# Mutating a minibinder against a bacterial acetyltransferase

A tryptophan in an aromatic-rich loop marks this site on the [ribosomal protein bS18]-alanine N-acetyltransferase of the pseudomallei group.

Target sequence: MTDRYLAPMTDADLDEVVEIERAAYEFPWSRGNFEDSLRNGYFGVCMRHVTGVLVGYCVLMPVVDEMHLLNLCVAPVAQRSGVGLALLREAVRIARAERLDGVLLEVRPSNPRAIRLYERFGFVSVGRRRNYYPAKHRSREDAIVMRLALTKEGGAHGMD

Starting 64-residue minibinder: MRRLRILRLRLSESDDDDSASISVDYDGEPPTEIEFDGKEAARRYFRYLLFLSLFPFSPNQIQI

A model of the two together, with the target as the first chain:
Amino acid sequence: MTDRYLAPMTDADLDEVVEIERAAYEFPWSRGNFEDSLRNGYFGVCMRHVTGVLVGYCVLMPVVDEMHLLNLCVAPVAQRSGVGLALLREAVRIARAERLDGVLLEVRPSNPRAIRLYERFGFVSVGRRRNYYPAKHRSREDAIVMRLALTKEGGAHGMD
Amino acid sequence: MRRLRILRLRLSESDDDDSASISVDYDGEPPTEIEFDGKEAARRYFRYLLFLSLFPFSPNQIQI
């Protein structure tokens, strides 16, 4: 992507991050969630267009030998443009640089685009959390737990 | 999104096959179950939940 670049997330990004978060999700994280993530030393990544516009971000939490993808968000105006795939590639690159064994995440069953992206990348379903996500009409939605196994020579299964 | 606080975690591994589950009790929320087809996946996820139990947190999410 010659018109976009990646940078570490810092406190200076959070006004823009929170604005996108609120626009992109029905049930957004709060500013405090991002502040806590950075304070705890988790990996935050921003993607910007070369004009400086924030187009997406992700937050990653290393736990022992696994990386947990906590949030991956593409700004509404940049959706369906490859930003999500690029952020996922960067998340996996960081997990490998940290010499971790895999990447774990959760996803709503009602998000087939994300599930397809994860499956094409080599994630497989490993579990299911009942009634994990808030949903419309005070209901709850399950979460699918997915994992990408990382191999030593950079050979994640079926990685694009 | 409302922050969750884990009050109690319980890992249950089947003696008869490779299945496992985790029960999660939340403060002020209904308890939930997580079902796994593999014990290693359950054990990896249990460690993650132990870390989450140290702080209030919000569910993980994606929008592409």

All structures here are modelled, and every verdict on binding is a prediction drawn from them, not a measurement. Each step mutates the working design, the best so far. Names such as W29 denote target residues unless marked as the binder's; "position" always refers to the binder.

## Step 1

In the binder's helix, what follows from R to D at position 44 (salt-bridged to E66), Y to S at position 45 (hydrogen-bonded to E106 and R129) and F to V at position 51 (against M61 and V63)?

Prediction: Predicted binding is far weaker, with no reliable pose. Aspartate may repel E66, and serine may leave a gap.

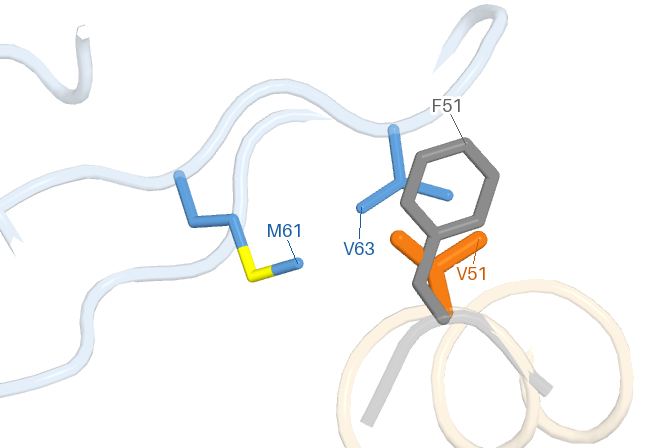
F to V at position 51, overlaid on the earlier pose, with the old side chain gray, the new orange, and target M61 and V63 blue. Only one of the repeated predictions is pictured each time, with dashes for its possible hydrogen bonds; only those that persist from model to model count as bonds in the text.

## Step 2

What about E to D at position 29 (grazing R140), R to Q at position 44 (paired with E66) and Y to F at position 48 (against M61 and H68)?

Prediction: Predicted affinity decreases. Phenylalanine keeps both neighbors and glutamine hydrogen-bonds to R147, but the lost E66 salt bridge may matter.

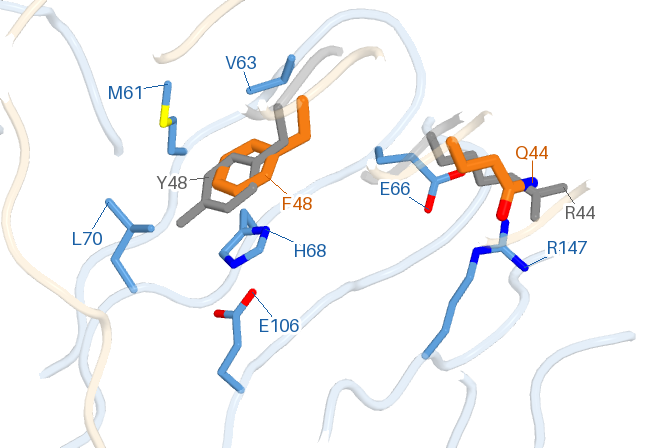
Y to F at position 48 and R to Q at position 44, near M61, E66 and R147.

## Step 3

How do E to L at position 29 (near R140), I to V at position 34 (against R129) and Y to K at position 48 (against M61 and H68) fare?

Prediction: They are predicted to be very harmful, leaving the placement uncertain. Lysine's charge may suit the M61 surface poorly.

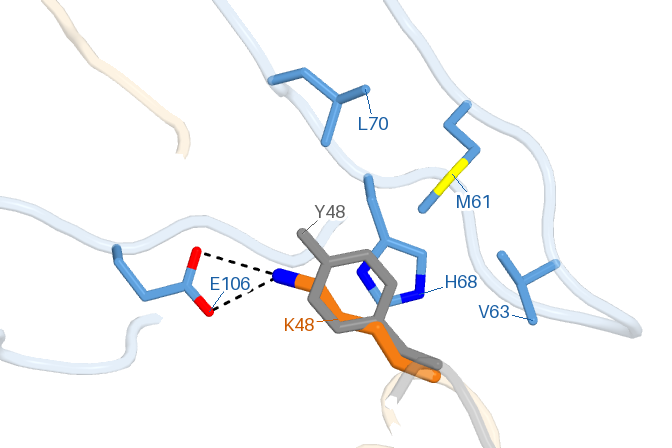
Y to K at position 48, near M61 and H68.

## Step 4

What does Y to V at position 48, facing M61 and H68, do alone?

Prediction: The variant is predicted to bind more weakly. Valine touches V63 and E66 instead, apparently too short to reach the ring's partners.

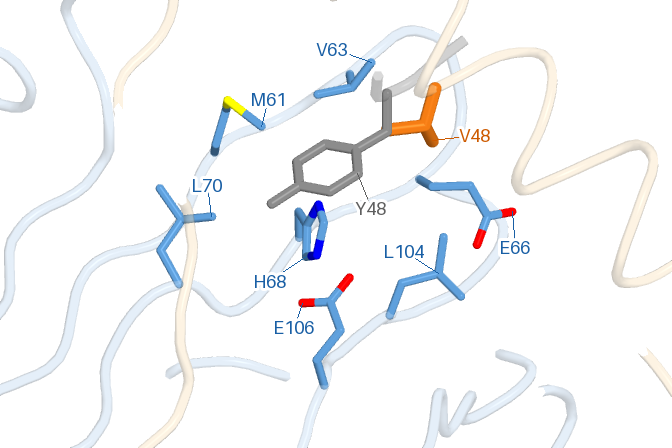
Y to V at position 48, near M61, V63, E66 and H68.

## Step 5

What comes of Y to W at position 45 and N to D at position 60 (both hydrogen-bonded to E106), with R to Q at position 47 (paired with D65)?

Prediction: The set is computed to be highly unfavorable, and no dependable pose emerges. Tryptophan may crowd E106, while aspartate may repel it.

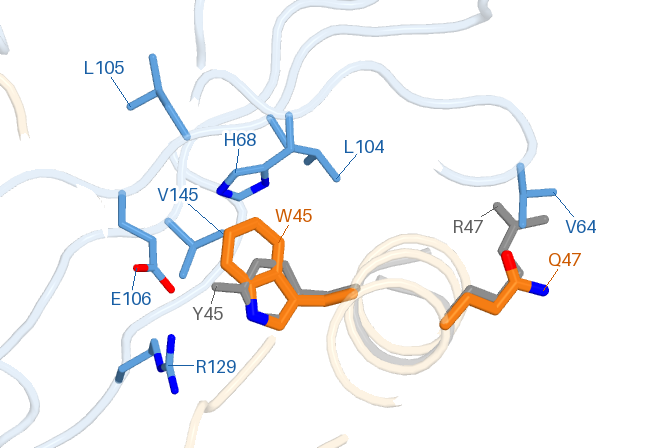
Y to W at position 45 and R to Q at position 47, near V64, E106 and R129.

## Step 6

What about E to R at position 33 (backbone-bonded to R130), F to L at position 36 (against G127) and F to P at position 57 (grazing Y132)?

Prediction: Predicted binding is weaker. The R130 bond disappears and G127 packing fades, suggesting looser strand pairing despite a new backbone bond to V126.

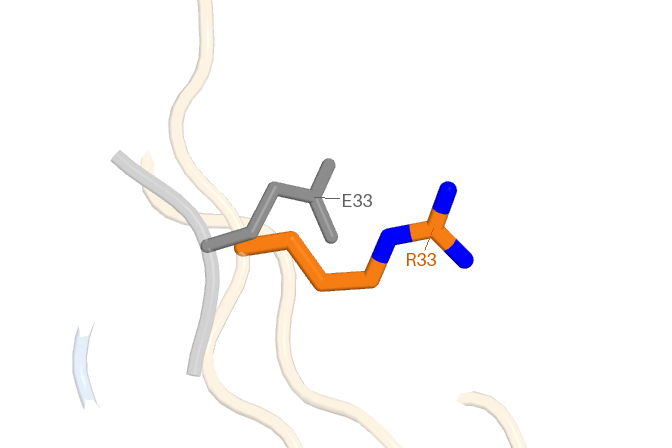
E to R at position 33, with no target residue close enough to draw.

## Step 7

Does F to L at position 51, against M61 and V63, matter?

Prediction: It is predicted to be harmless, though no gain, and is not kept. Leucine, also nonpolar, covers the same pair.

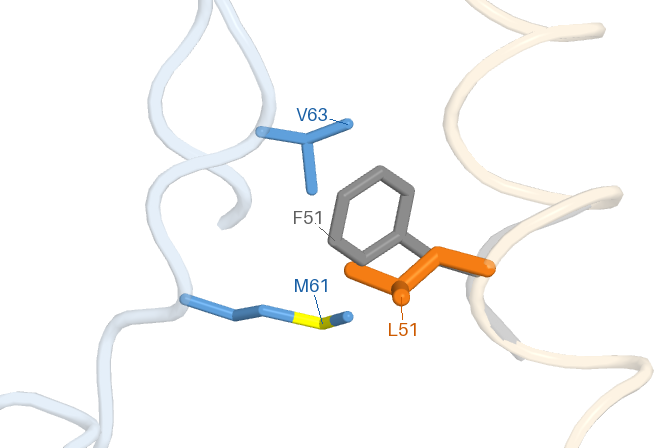
F to L at position 51, near M61 and V63.

## Step 8

And F to V at position 51 alone, against that same pair?

Prediction: Predicted affinity increases, and valine joins the working design. Its partners are unchanged, so contacts do not explain the gain. Step 1's loss probably came from position 44, 45 or both.

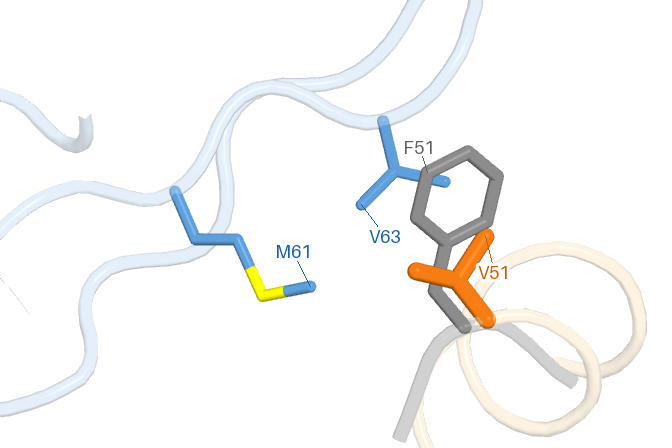
F to V at position 51, near M61 and V63.

## Step 9

What follows from M to A at position 1 (against F27), E to D at position 33 (backbone-bonded to R130) and R to V at position 44 (paired with E66)?

Prediction: Predicted binding is much weaker. Alanine makes no lasting contact, and the R130 bond and E66 salt bridge vanish; these losses probably add up.

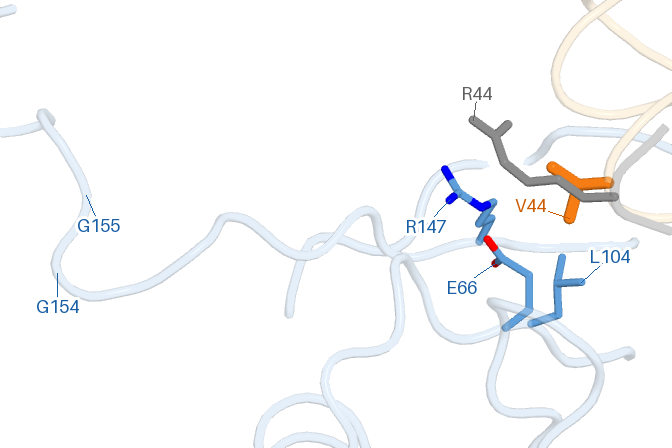
R to V at position 44, near E66 and R147.

## Step 10

How do T to K at position 32 (grazing R130), L to Y at position 49 (grazing R129) and Q to S at position 61 (hydrogen-bonded to E21, against Y25 and W29) fare?

Prediction: They are predicted to be severely harmful, with no trustworthy pose. Serine is probably too short to replace glutamine's contacts.

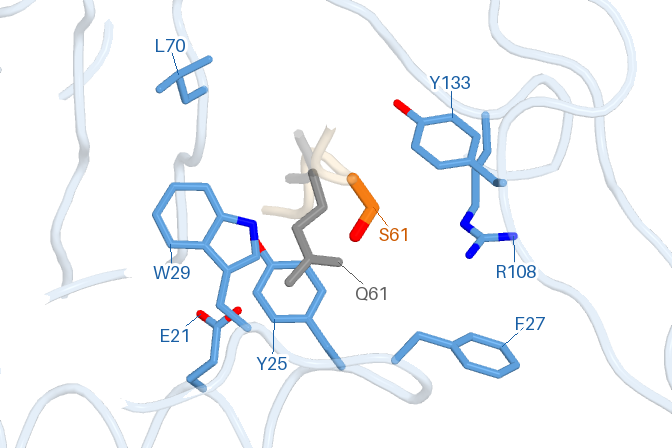
Q to S at position 61, near E21, Y25 and W29.

## Step 11

What does S to A at position 58 do, where the loop serine touches W29 and hydrogen-bonds to N33?

Prediction: It is computed to be unfavorable. Alanine touches both, so the missing hydrogen bond is the likely cost.

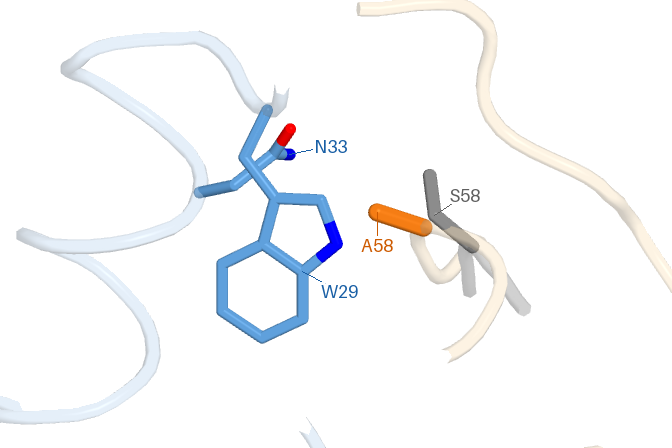
S to A at position 58, near W29 and N33.

## Step 12

What if S to A at position 58 comes with Y to F at position 45 (hydrogen-bonded to E106 and R129) and I to N at position 62 (against L72, A114 and Y118)?

Prediction: This variant is predicted to bind more tightly, and all three are kept. Phenylalanine rests on E106 and V145, while asparagine hydrogen-bonds to E106's backbone, perhaps satisfying a buried polar group. Given step 11, the gain probably comes from position 45, 62 or both.

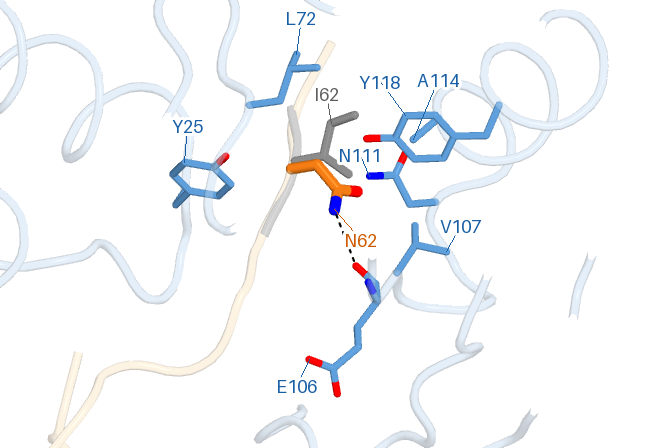
I to N at position 62, near L72, E106 and Y118.

## Step 13

What about Y to F at position 26 (hydrogen-bonded to R129), E to D at position 35 (paired with R130) and Q to N at position 63 (against A24 and Y25)?

Prediction: Predicted affinity is about unchanged, and the working design stays. Asparagine's new hydrogen bonds to A24 and Q79 may offset the lost links to both arginines.

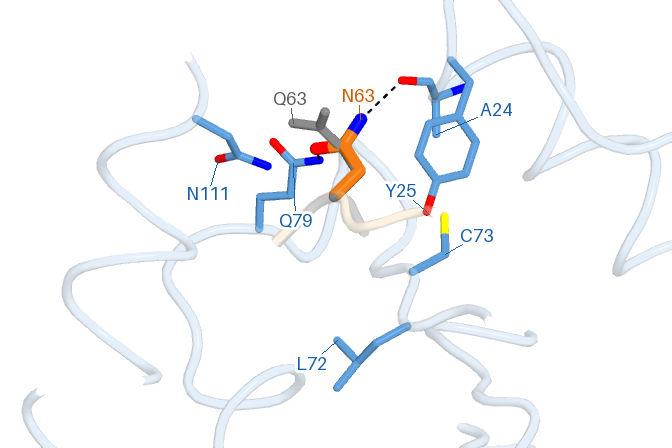
Q to N at position 63, near A24, Y25 and Q79.

## Step 14

What comes of M to F at position 1 (against F27), E to K at position 29 (now paired with R140) and Y to H at position 48 (against M61, H68 and L70)?

Prediction: Predicted affinity decreases sharply. Phenylalanine adds contacts with W29 and P134, but these are probably outweighed as lysine faces R140's like charge and histidine loses M61 and L70.

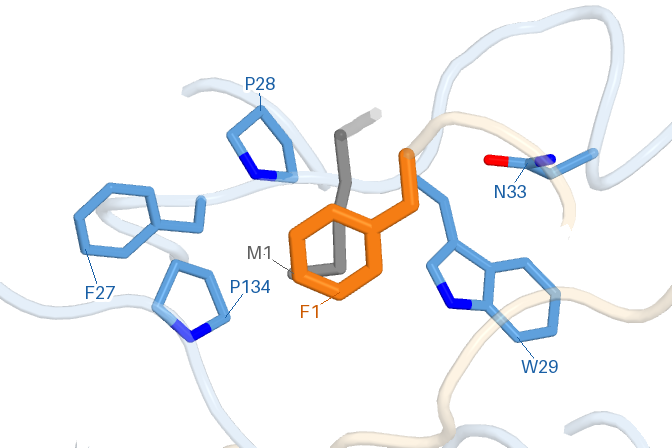
M to F at position 1, near F27, W29 and P134.

## Step 15

How do L to F at position 4 (against Y132), E to D at position 29 (paired with R140) and F to I at position 45 (against E106 and V145) fare?

Prediction: The design is predicted to bind far more weakly. The salt bridge survives, so lost packing on Y132 and isoleucine's shift from E106 to L104 are likelier causes.

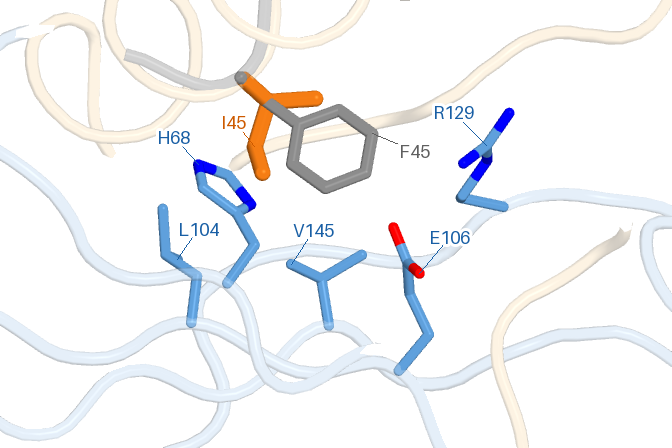
F to I at position 45, near L104, E106 and V145.

## Step 16

What follows from F to Y at position 36 (against G127), R to I at position 47 (grazing V63 and V64) and N to K at position 62 (among L72, V107 and Y118)?

Prediction: The trio is computed to be strongly unfavorable and cannot be placed with confidence. Lysine may be too long and charged for that pocket.

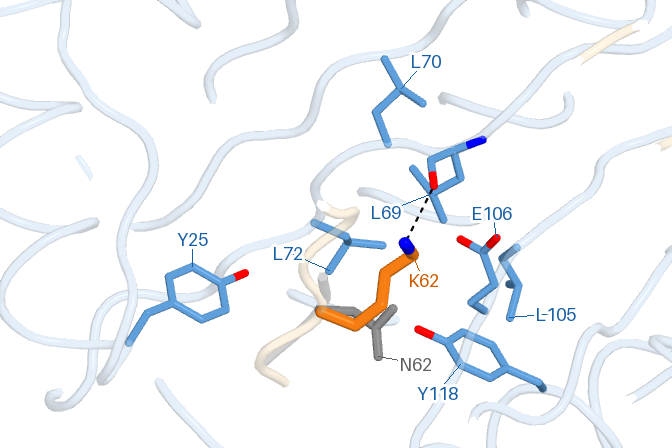
N to K at position 62, near L72, E106 and Y118.

## Step 17

What does N to L at position 62, hydrogen-bonded to E106's backbone, do alone?

Prediction: It is predicted to be harmful. Leucine nestles among L69, L72, L105 and Y118, but its side chain cannot hydrogen-bond, suggesting that this pocket rewards a small polar group.

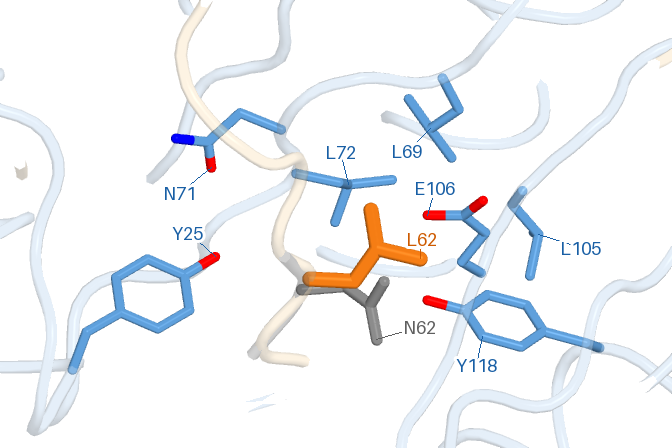
N to L at position 62, near L69, L72 and Y118.

## Step 18

What about T to E at position 32 (grazing R129), N to P at position 60 (hydrogen-bonded to E106) and I to P at position 64 (against V74, R113, A114 and L117)?

Prediction: Predicted binding is stronger, and all three are kept. Glutamate forms a salt bridge with R129, binder P60 adds packing on Y132, and binder P64 rests on A114, L117 and Y118. Charge pairing and a stiffer backbone may both contribute.

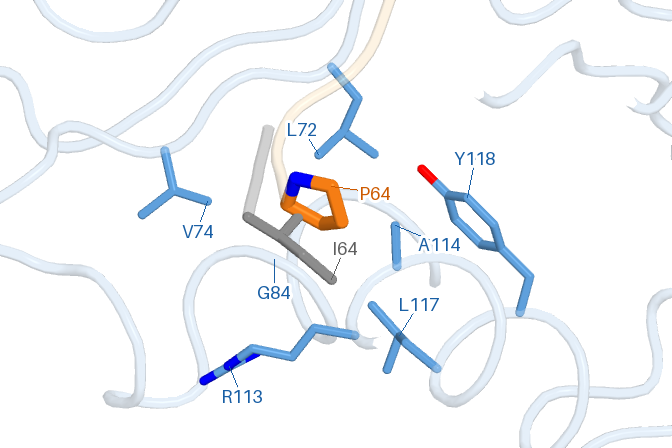
I to P at position 64, near A114, L117 and Y118.

## Step 19

What comes of Y to I at position 48 (against M61, H68 and L70), F to Y at position 57 (grazing Y132) and Q to D at position 63 (backbone-bonded to L72 and V74)?

Prediction: Predicted affinity decreases greatly. Isoleucine shifts to V63, E66 and L104, and aspartate loses the V74 bond; either could be responsible.

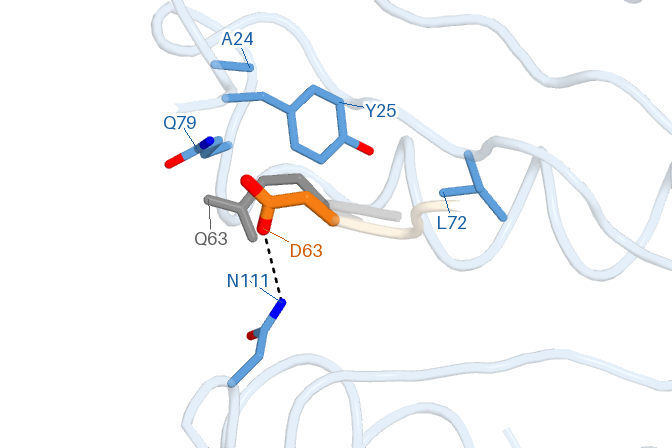
Q to D at position 63, near Y25, L72 and N111.

## What does this target want?

The best design carries the mutations of steps 8, 12 and 18 and is predicted to bind far more tightly than the start, with a confidently modelled interface.

Final sequence: MRRLRILRLRLSESDDDDSASISVDYDGEPPEEIEFDGKEAARRFFRYLLVLSLFPFAPPQNQP

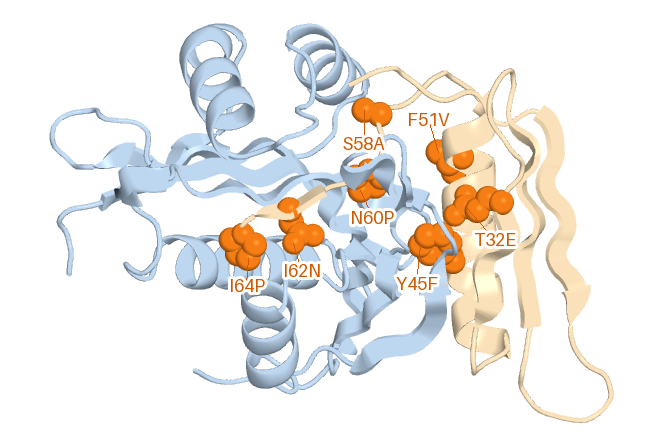
The final complex, target pale blue and binder pale orange, with side chains that differ from the start as orange spheres.

The predictions favor two stretches of backbone pairing: positions 33 to 37 along V126 to R130, and positions 61 to 63 along L70 to V74. Within the latter, they favor glutamine at position 61, reaching E21, and asparagine at position 62, reaching E106's backbone.

On the helix, they favor tyrosine at position 48 and a compact valine at position 51, both against M61. Arginine at position 44, a six-membered aromatic ring at position 45, glutamate at position 32 and prolines at positions 60 and 64 also appear favored, though only combined mutations support them.

They argue against shortening positions 44 and 61, removing the rings at positions 45 and 48, placing lysine at positions 48 or 62, and disturbing the paired strands.